Biochemist: Which surface of the target does the binder cover? The target is the oxalurate catabolism protein HpxZ: MQINDAEIVAEVRAAFDGYEIALCANDLAMLRELFWASPLTLRYGPRENLYGADAIHAFRAGRPAIQRPRDLLRVIISTFGRDAATANAEFMMPGDARLGRQSQTWIRTPNGWRIVAAHVSYEEP

The starting nanobody, numbered sequentially rather than by an antibody scheme, is: EVQLVESGGGLVQAGESLRLSCAASGSISSFILIGWYRQPPGKQREGVAAIIRSGKTFYAESVKGRFAISKANAKNTVYLQMNSLRPEDTAVYYCKVYDEDGEYWGQGTQVTVSS

In silico complex, binder last:
């Protein structure tokens, strides 16, 4: 199994960058596209647990339709073979002095890279 | 490896100001985030202020408008200007430098605000 093949790291980075643009713009259609369309997909947020792609979409659709910019401080991508990866991001939200952390598991599907699991947390005491 | 030493703490009355300094033993120019944190008596440590590589600053809501974080790269020093101090600002204040090699914390400086 090739670890961190530069070509595959670059593919996953491009997918992650597309996710970041969609997230900050609150582009619900693109966010739905980037998450694996499965009942097995999950997202743990700071205050919620979401099981299944439909629950993740419904949660995002239920929030105010506003842009949510953030500042990325560090992005670490690791690839395992050609079809599996993790993306880990550290970020700051406006008006918050806490470091935010986001972990994502990405899998290559026939239709491209998709997020199958995600976790967002903030630095806590 | 970077060592951090805080200074400028002390006992003051409510409404007064203090400036905390955090002196680094090595260059902090490659930092990802530099922050000030505080631990009030009997409570958990909480984030107070942060500055990131772009120079953008971030504050906890409880201190916004009263505290200001800054850095002087030439002096390898980070500052926290604390104005309009309140008794609830009483805490041990710590600085942190986070870079690609890890997190570095100072030993803390006590700030006590009497009513």
């Amino acid at each position: 199994m090739q670890i961190n093949d530069a070509e595959i790291v670059a593919e996953v980075r491009a997918a992650f960058d597309g996710y970041e643009i969609a997230l900050c713009a609150n582009d619900l259609a693109m966010l739905r596209e980037l998450f694996w369309a499965s009942p097995l997909t999950l997202r743990y947020g700071p205050r919620e647990n979401l099981y299944g792609a439909d629950a993740i979409h419904a949660f995002r659709a239920g929030r105010p339709a506003i842009q949510r910019p953030r500042d990325l401080l560090r992005v670490i991508i690791s690839t395992f073979g050609r079809d599996a990866a993790t993306a880990n991001a550290e970020f700051m939200m406006p008006g918050d002095a806490r470091l935010g952390r986001q972990s994502q598991t990405w899998i290559r599907t026939p239709n491209g890279w998709r997020i199958v699991a995600a976790h967002v947390s903030y630095e806590e005491p | 490896e970077v060592q951090l030493v805080e200074s400028g703490g002390g006992l003051v009355q409510a409404g007064e100001s203090l400036r905390l300094s955090c002196a680094a033993s090595g260059s902090i120019s490659s930092f990802i985030l530099i922050g000030w944190y505080r631990q009030p008596p009997g409570k958990q440590r909480e984030g107070v202020a942060a500055i990131i590589r772009s120079g953008k600053t971030f504050y906890a809501e409880s201190v916004k408008g009263r505290f200001a974080i800054s850095k002087a790269n030439a002096k390898n020093t980070v500052y926290l200007q604390m104005n309009s101090l309140r008794p609830e600002d009483t805490a041990v204040y710590y600085c942190k430098v986070y870079d690609e090699d890890g997190e570095y914390w100072g030993q803390g400086t006590q700030v006590t605000v009497s009513s």

Structural biologist: It covers a patch of strands and loops where the target's hydrophobic L73 and M92 lie among charged D71, R74, E90 and E123. Every structure and outcome here is computed, and none is measured.

Biochemist: Does I32S+F58H+K96R retain, exceed or fall short of the starting template's predicted binding?

Structural biologist: It falls far short. In the template, CDR1's I32 rests on the target's L73, CDR2's F58 lies against D71, M92 and M93, and CDR3's K96 forms a salt bridge with E123. Two hydrophobic side chains turn polar, a possible cause, but the variant has no reliable pose to inspect.

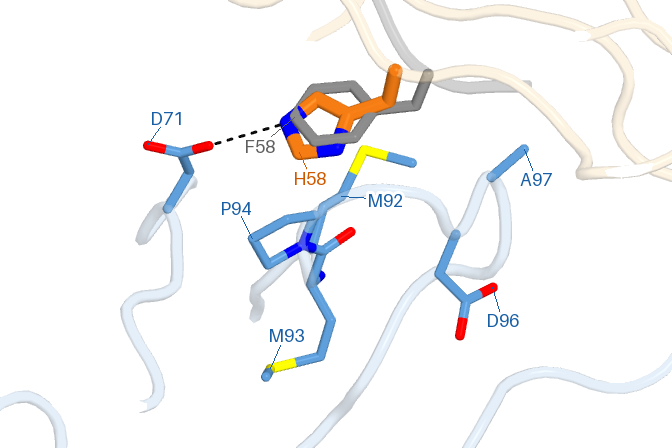
F58H near the target's D71, M92 and M93, with the old side chain gray, the new one orange and target residues blue. The close-ups each come from a single predicted structure, whose polar contacts are dashed; the discussion ignores those that don't recur across predictions.

Biochemist: Could I32W+F58I+K96N cost the binder some grip?

Structural biologist: Yes, the predicted grip loosens greatly, and the placement is uncertain. Asparagine cannot form the salt bridge to the target's E123, while both hydrophobic contacts change shape.

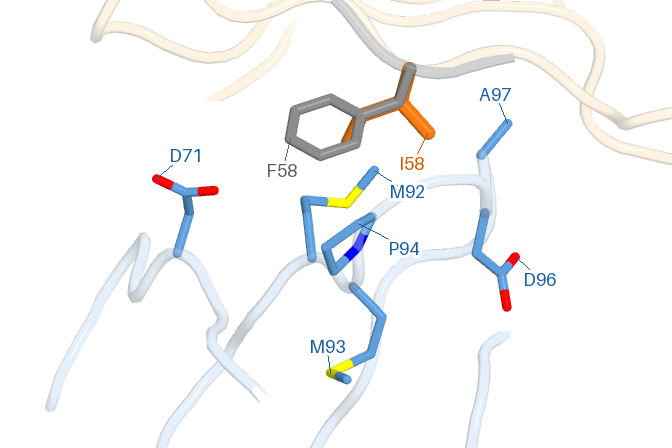
F58I overlaid on the template's pose, near the target's D71, M92 and M93.

Biochemist: Is I32V+L33W+Y98R a gain, a loss or neutral?

Structural biologist: A large predicted loss, with no dependable pose. The binder's L33 normally touches the target's L73 and M92, and its Y98 hydrogen-bonds to R74 and E90. Tryptophan may crowd the first pair, and arginine may repel R74.

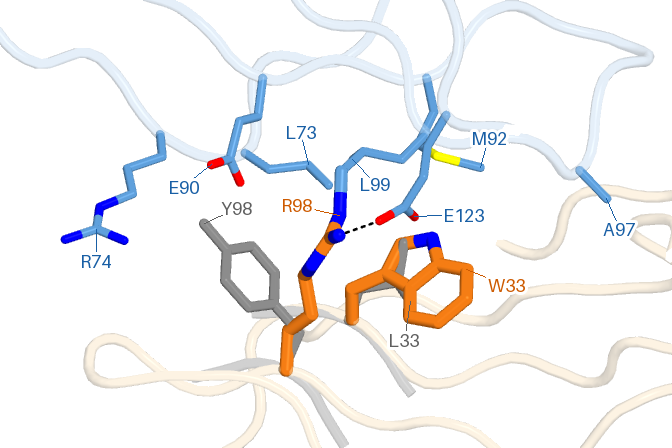
L33W and Y98R near the target's L73, R74, E90 and M92.

Biochemist: Would L33V+Y98W tighten or loosen the grip?

Structural biologist: Loosen it sharply, in a prediction that settles on no position. Valine has less reach toward the target's L73 and M92, and tryptophan lacks tyrosine's hydroxyl. Either could matter.

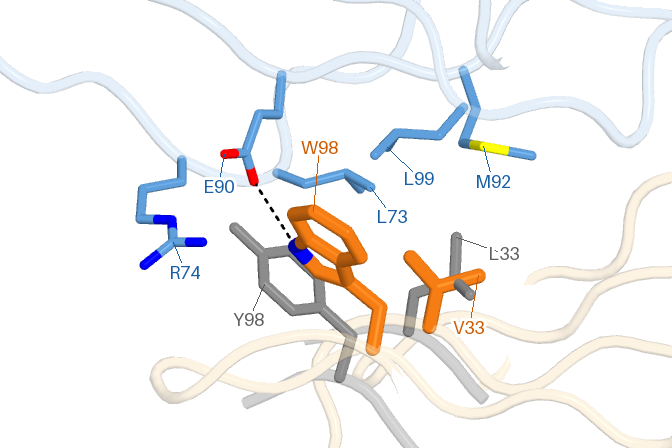
Y98W and L33V near the target's L73, R74, E90 and M92.

Biochemist: Does I34L+F58Y+Y98K make the association less stable?

Structural biologist: Yes, much less stable as modelled, and the new contacts are unknown. The binder's I34 has no steady target contact to lose. The other mutations add a hydroxyl near the target's methionines and replace a hydrogen-bonding ring with a flexible cation.

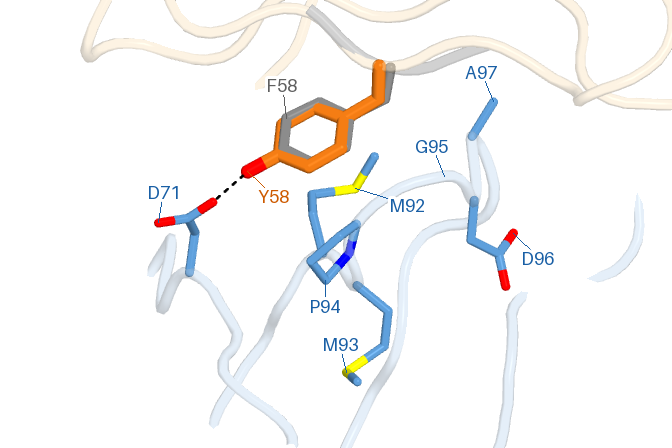
F58Y near the target's D71, M92 and M93.

Biochemist: How does F58L+Y98F compare with the template?

Structural biologist: Its predicted binding falls far short, without a trustworthy pose. Both mutations look conservative, yet one removes the ring against the target's M92 and M93, and the other removes the hydroxyl available to R74 and E90.

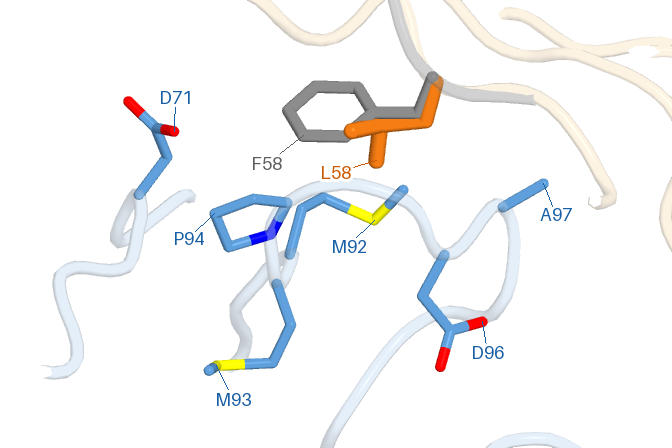
F58L overlaid on the template's pose, near the target's D71, M92 and M93.

Biochemist: Could F58I+E100L weaken the hold?

Structural biologist: Yes, the computed hold weakens greatly, leaving no clear placement. CDR3's E100 only grazes the target's R74, though its charge may help. Branched isoleucine may also be a poor substitute for the flat F58 ring.

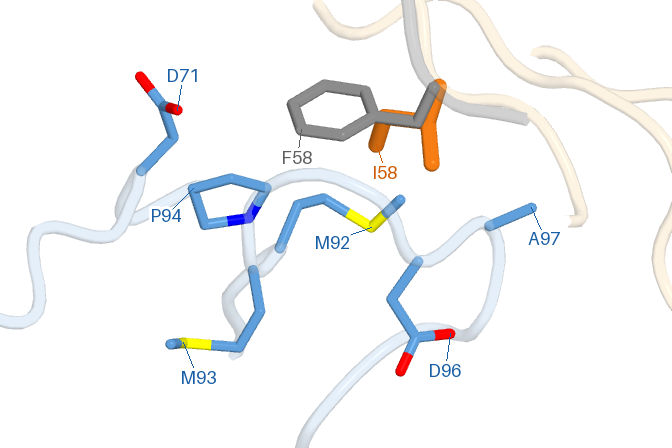
F58I overlaid on the template's pose, beside the target's D71, M92 and M93.

Biochemist: How would you label I32Y+L33Y+Y59Q?

Structural biologist: A predicted gain, and it becomes the template. Where I32 meets only the target's L73, Y32 also reaches R74 and hydrogen-bonds to E90. Y33 keeps L73 and M92, adds L99 and hydrogen-bonds to the A97 backbone. CDR2's position 59 stays peripheral.

Elsewhere, the binder's Y98 trades E90 for a hydrogen bond to E123, and its I52 loses D71. Its A50 meets A97, and its E100 backbone bonds to R74. The tyrosines' wider reach plausibly helps, but no mutation is isolated.

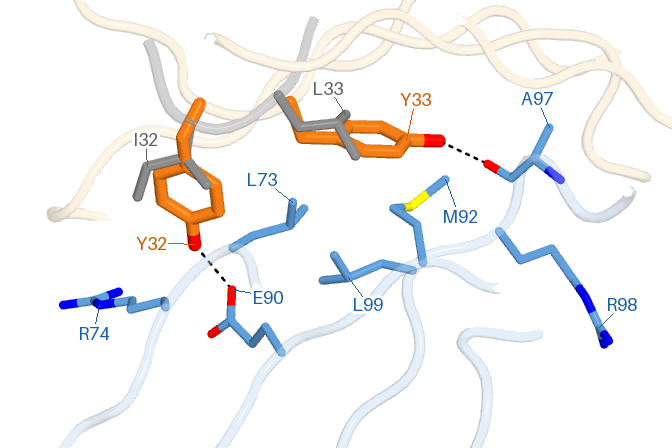
L33Y and I32Y near the target's L73, R74, E90, M92 and A97.

Biochemist: Would F58M+Q59L tighten or loosen things?

Structural biologist: The predicted grip loosens drastically, and no credible pose emerges. Q59 merely brushes the target's G95 and D96, so I suspect the loss of the F58 ring against D71, M92 and M93.

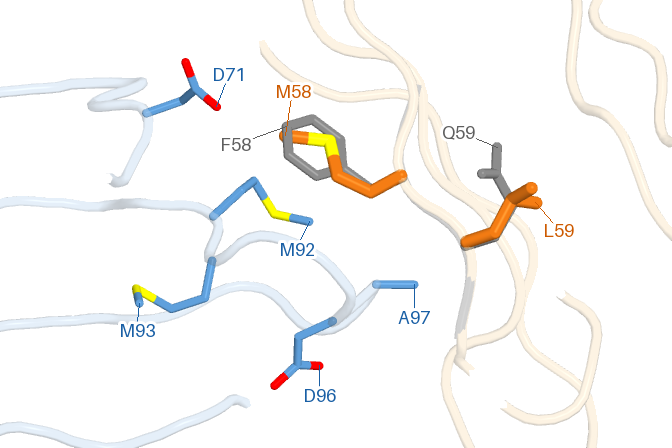
F58M and Q59L near the target's D71, M92, M93 and D96.

Biochemist: Does Y32D+Y33L destabilize the complex?

Structural biologist: Yes, severely, in a prediction too uncertain to show contacts. Aspartate gives up the ring against the target's L73 and could repel E90. Leucine cannot make Y33's hydrogen bond to the A97 backbone.

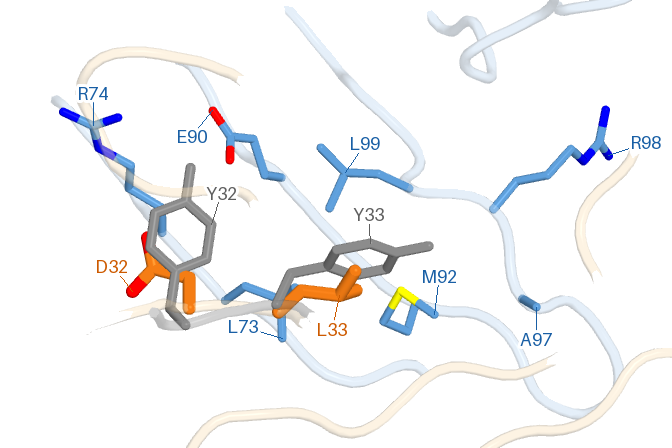
Y33L and Y32D overlaid on the template's pose, near the target's L73, E90, M92 and A97.

Biochemist: Does S30R+D99E match, exceed or trail the template?

Structural biologist: It exceeds it in predicted binding and is carried forward. CDR1's position 30 has no steady target contact either way, and CDR3's E99 skims the target's R74 just as D99 does. The binder's Y32 even loses its packing against E90, though it keeps the hydrogen bond. The contacts don't explain this gain.

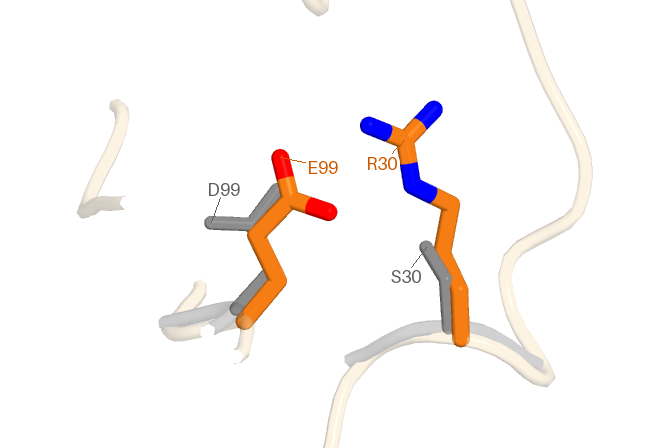
D99E and S30R, with no target residue close enough to be drawn.

Biochemist: Could Y33L+E103S cost some grip?

Structural biologist: No, the predicted grip tightens, giving a new template. The restored L33 gives up the bond to the target's A97 but nestles against L73, M92 and L99. In CDR3, S103 removes a negative charge close to the target's E123, which probably relieves repulsion. Framework residues Y37, R45 and W105 now meet the target's P125, while the binder's Q44 leaves it and A50 eases off A97. Since leucine is tolerated here, aspartate looks the likelier culprit in Y32D+Y33L.

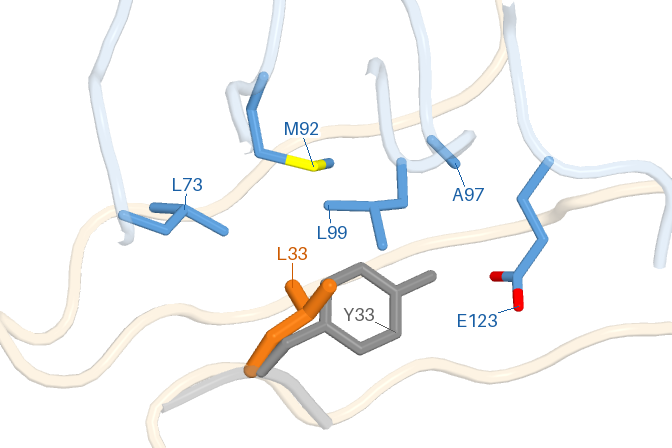
Y33L near the target's L73, M92, A97 and L99.

Biochemist: Gain, loss or neutral for Y32N+L33M?

Structural biologist: A predicted loss. M33 keeps leucine's three target partners, but N32 hardly reaches L73 and loses both R74 and the E90 hydrogen bond. The shorter side chain at 32 is the likelier cause.

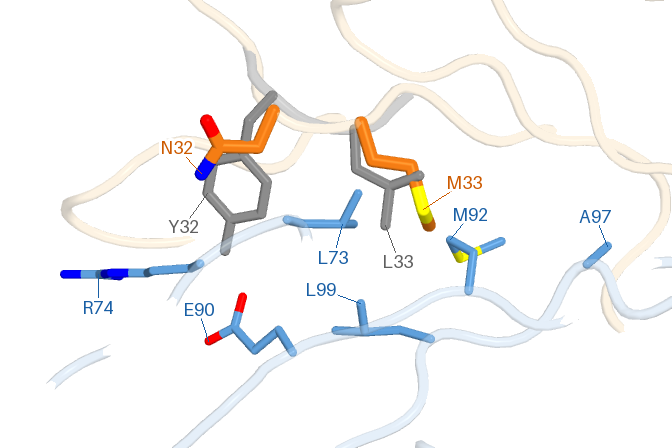
L33M and Y32N near the target's L73, R74, E90 and M92.

Biochemist: Would A50Y+K56R tighten or loosen the grip?

Structural biologist: Loosen it greatly, as computed. Both sit in CDR2, where R56 preserves lysine's salt bridge to the target's D71. Y50 presses against M92 and A97, which alanine only brushes. The binder's Y32 regains packing against E90, but its L33 loses M92. The added bulk may displace a better contact.

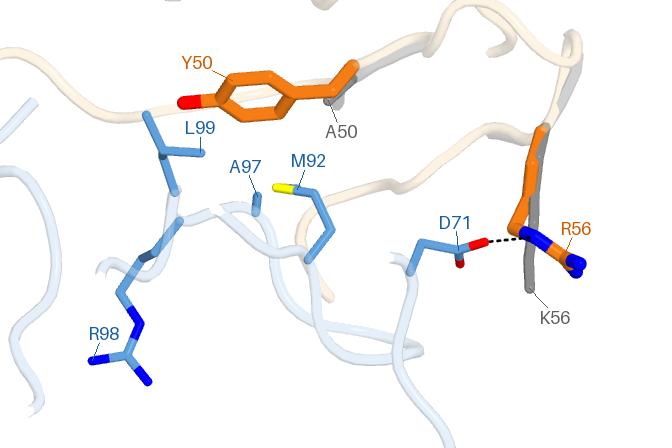
A50Y and K56R near the target's D71, M92 and A97.

Biochemist: Does Y32F+L33F+E100R make the association less stable?

Structural biologist: Yes, far less stable in the prediction. F32 touches the target's L73, R74 and E90 but cannot hydrogen-bond to E90, while F33 keeps leucine's partners. R100 makes a backbone hydrogen bond to R74, yet brings a positive charge near it. The missing hydroxyl and the charge reversal are both suspects.

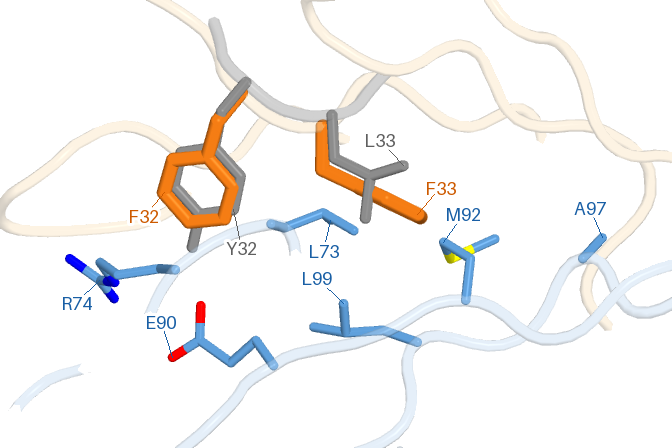
L33F and Y32F near the target's L73, R74, E90 and M92.

Biochemist: Does Y32I+Q59Y+E99T retain the template's binding?

Structural biologist: It falls far short in the prediction. I32 touches only the target's L73, giving up R74 and E90. The binder's Y59 and T99 remain marginal contacts, although threonine removes a negative charge near R74. This again suggests that tyrosine matters at 32.

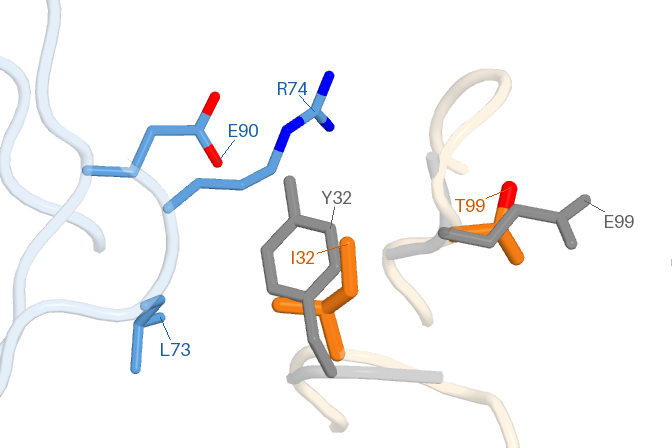
Y32I and E99T near the target's L73, R74 and E90.

Biochemist: Could A50T+K56Q+E99Y loosen the hold?

Structural biologist: Yes, the modelled hold loosens greatly. Neutral Q56 loses the salt bridge and scarcely meets the target's D71, a plausible cause. T50 settles against A97, Y99 still only skims R74, and the binder's Y32 packs against E90 again, without offsetting the loss.

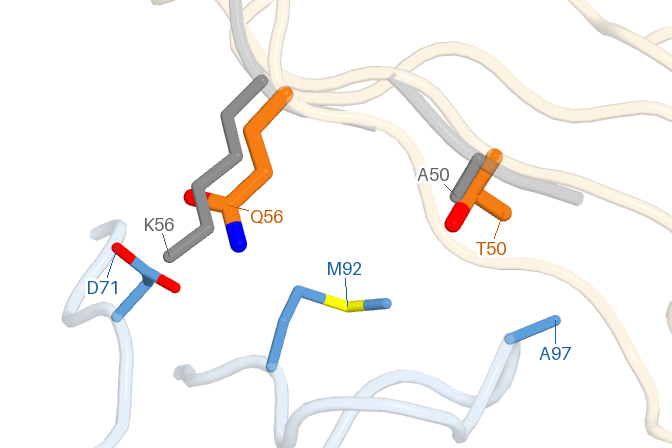
A50T and K56Q near the target's D71, M92 and A97.

Biochemist: Which design is best overall?

Structural biologist: The template from step 12, which differs from the start by S30R+I32Y+Y59Q+D99E+E103S. Its predicted binding is far better, and its interface is modelled with confidence: EVQLVESGGGLVQAGESLRLSCAASGSISRFYLIGWYRQPPGKQREGVAAIIRSGKTFQAESVKGRFAISKANAKNTVYLQMNSLRPEDTAVYYCKVYEEDGSYWGQGTQVTVSS

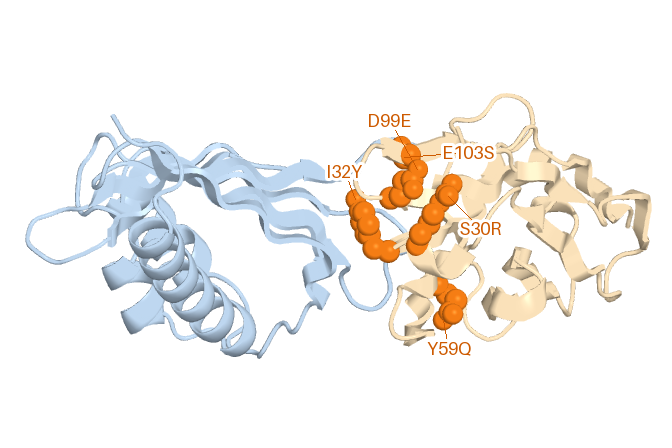
The final complex, with the target pale blue, the binder pale orange and side chains that differ from the start as orange spheres.

Biochemist: What does this target want from a binder?

Structural biologist: The predictions favor hydrophobic cover with well-placed polar partners. At binder position 32, they favor tyrosine, spanning the target's L73 and R74 and bonding to E90. Leucine at 33 fits L73, M92 and L99, with tyrosine also tolerated. The binder's I52 covers D71 and L73, and its F58 covers D71, M92 and M93. Lysines at 56 and 96 pair with the target's D71 and E123, the binder's Y98 also bonds to E123, and its Y37, R45 and W105 gather around P125.

They favor a small residue at binder position 50, a neutral one at 103 and acidic ones at 99 and 100. Avoid replacing F58 or Y98, shortening Y32 or dropping its hydroxyl, and removing either lysine's charge. Every step combines mutations, so each of these preferences is an inference.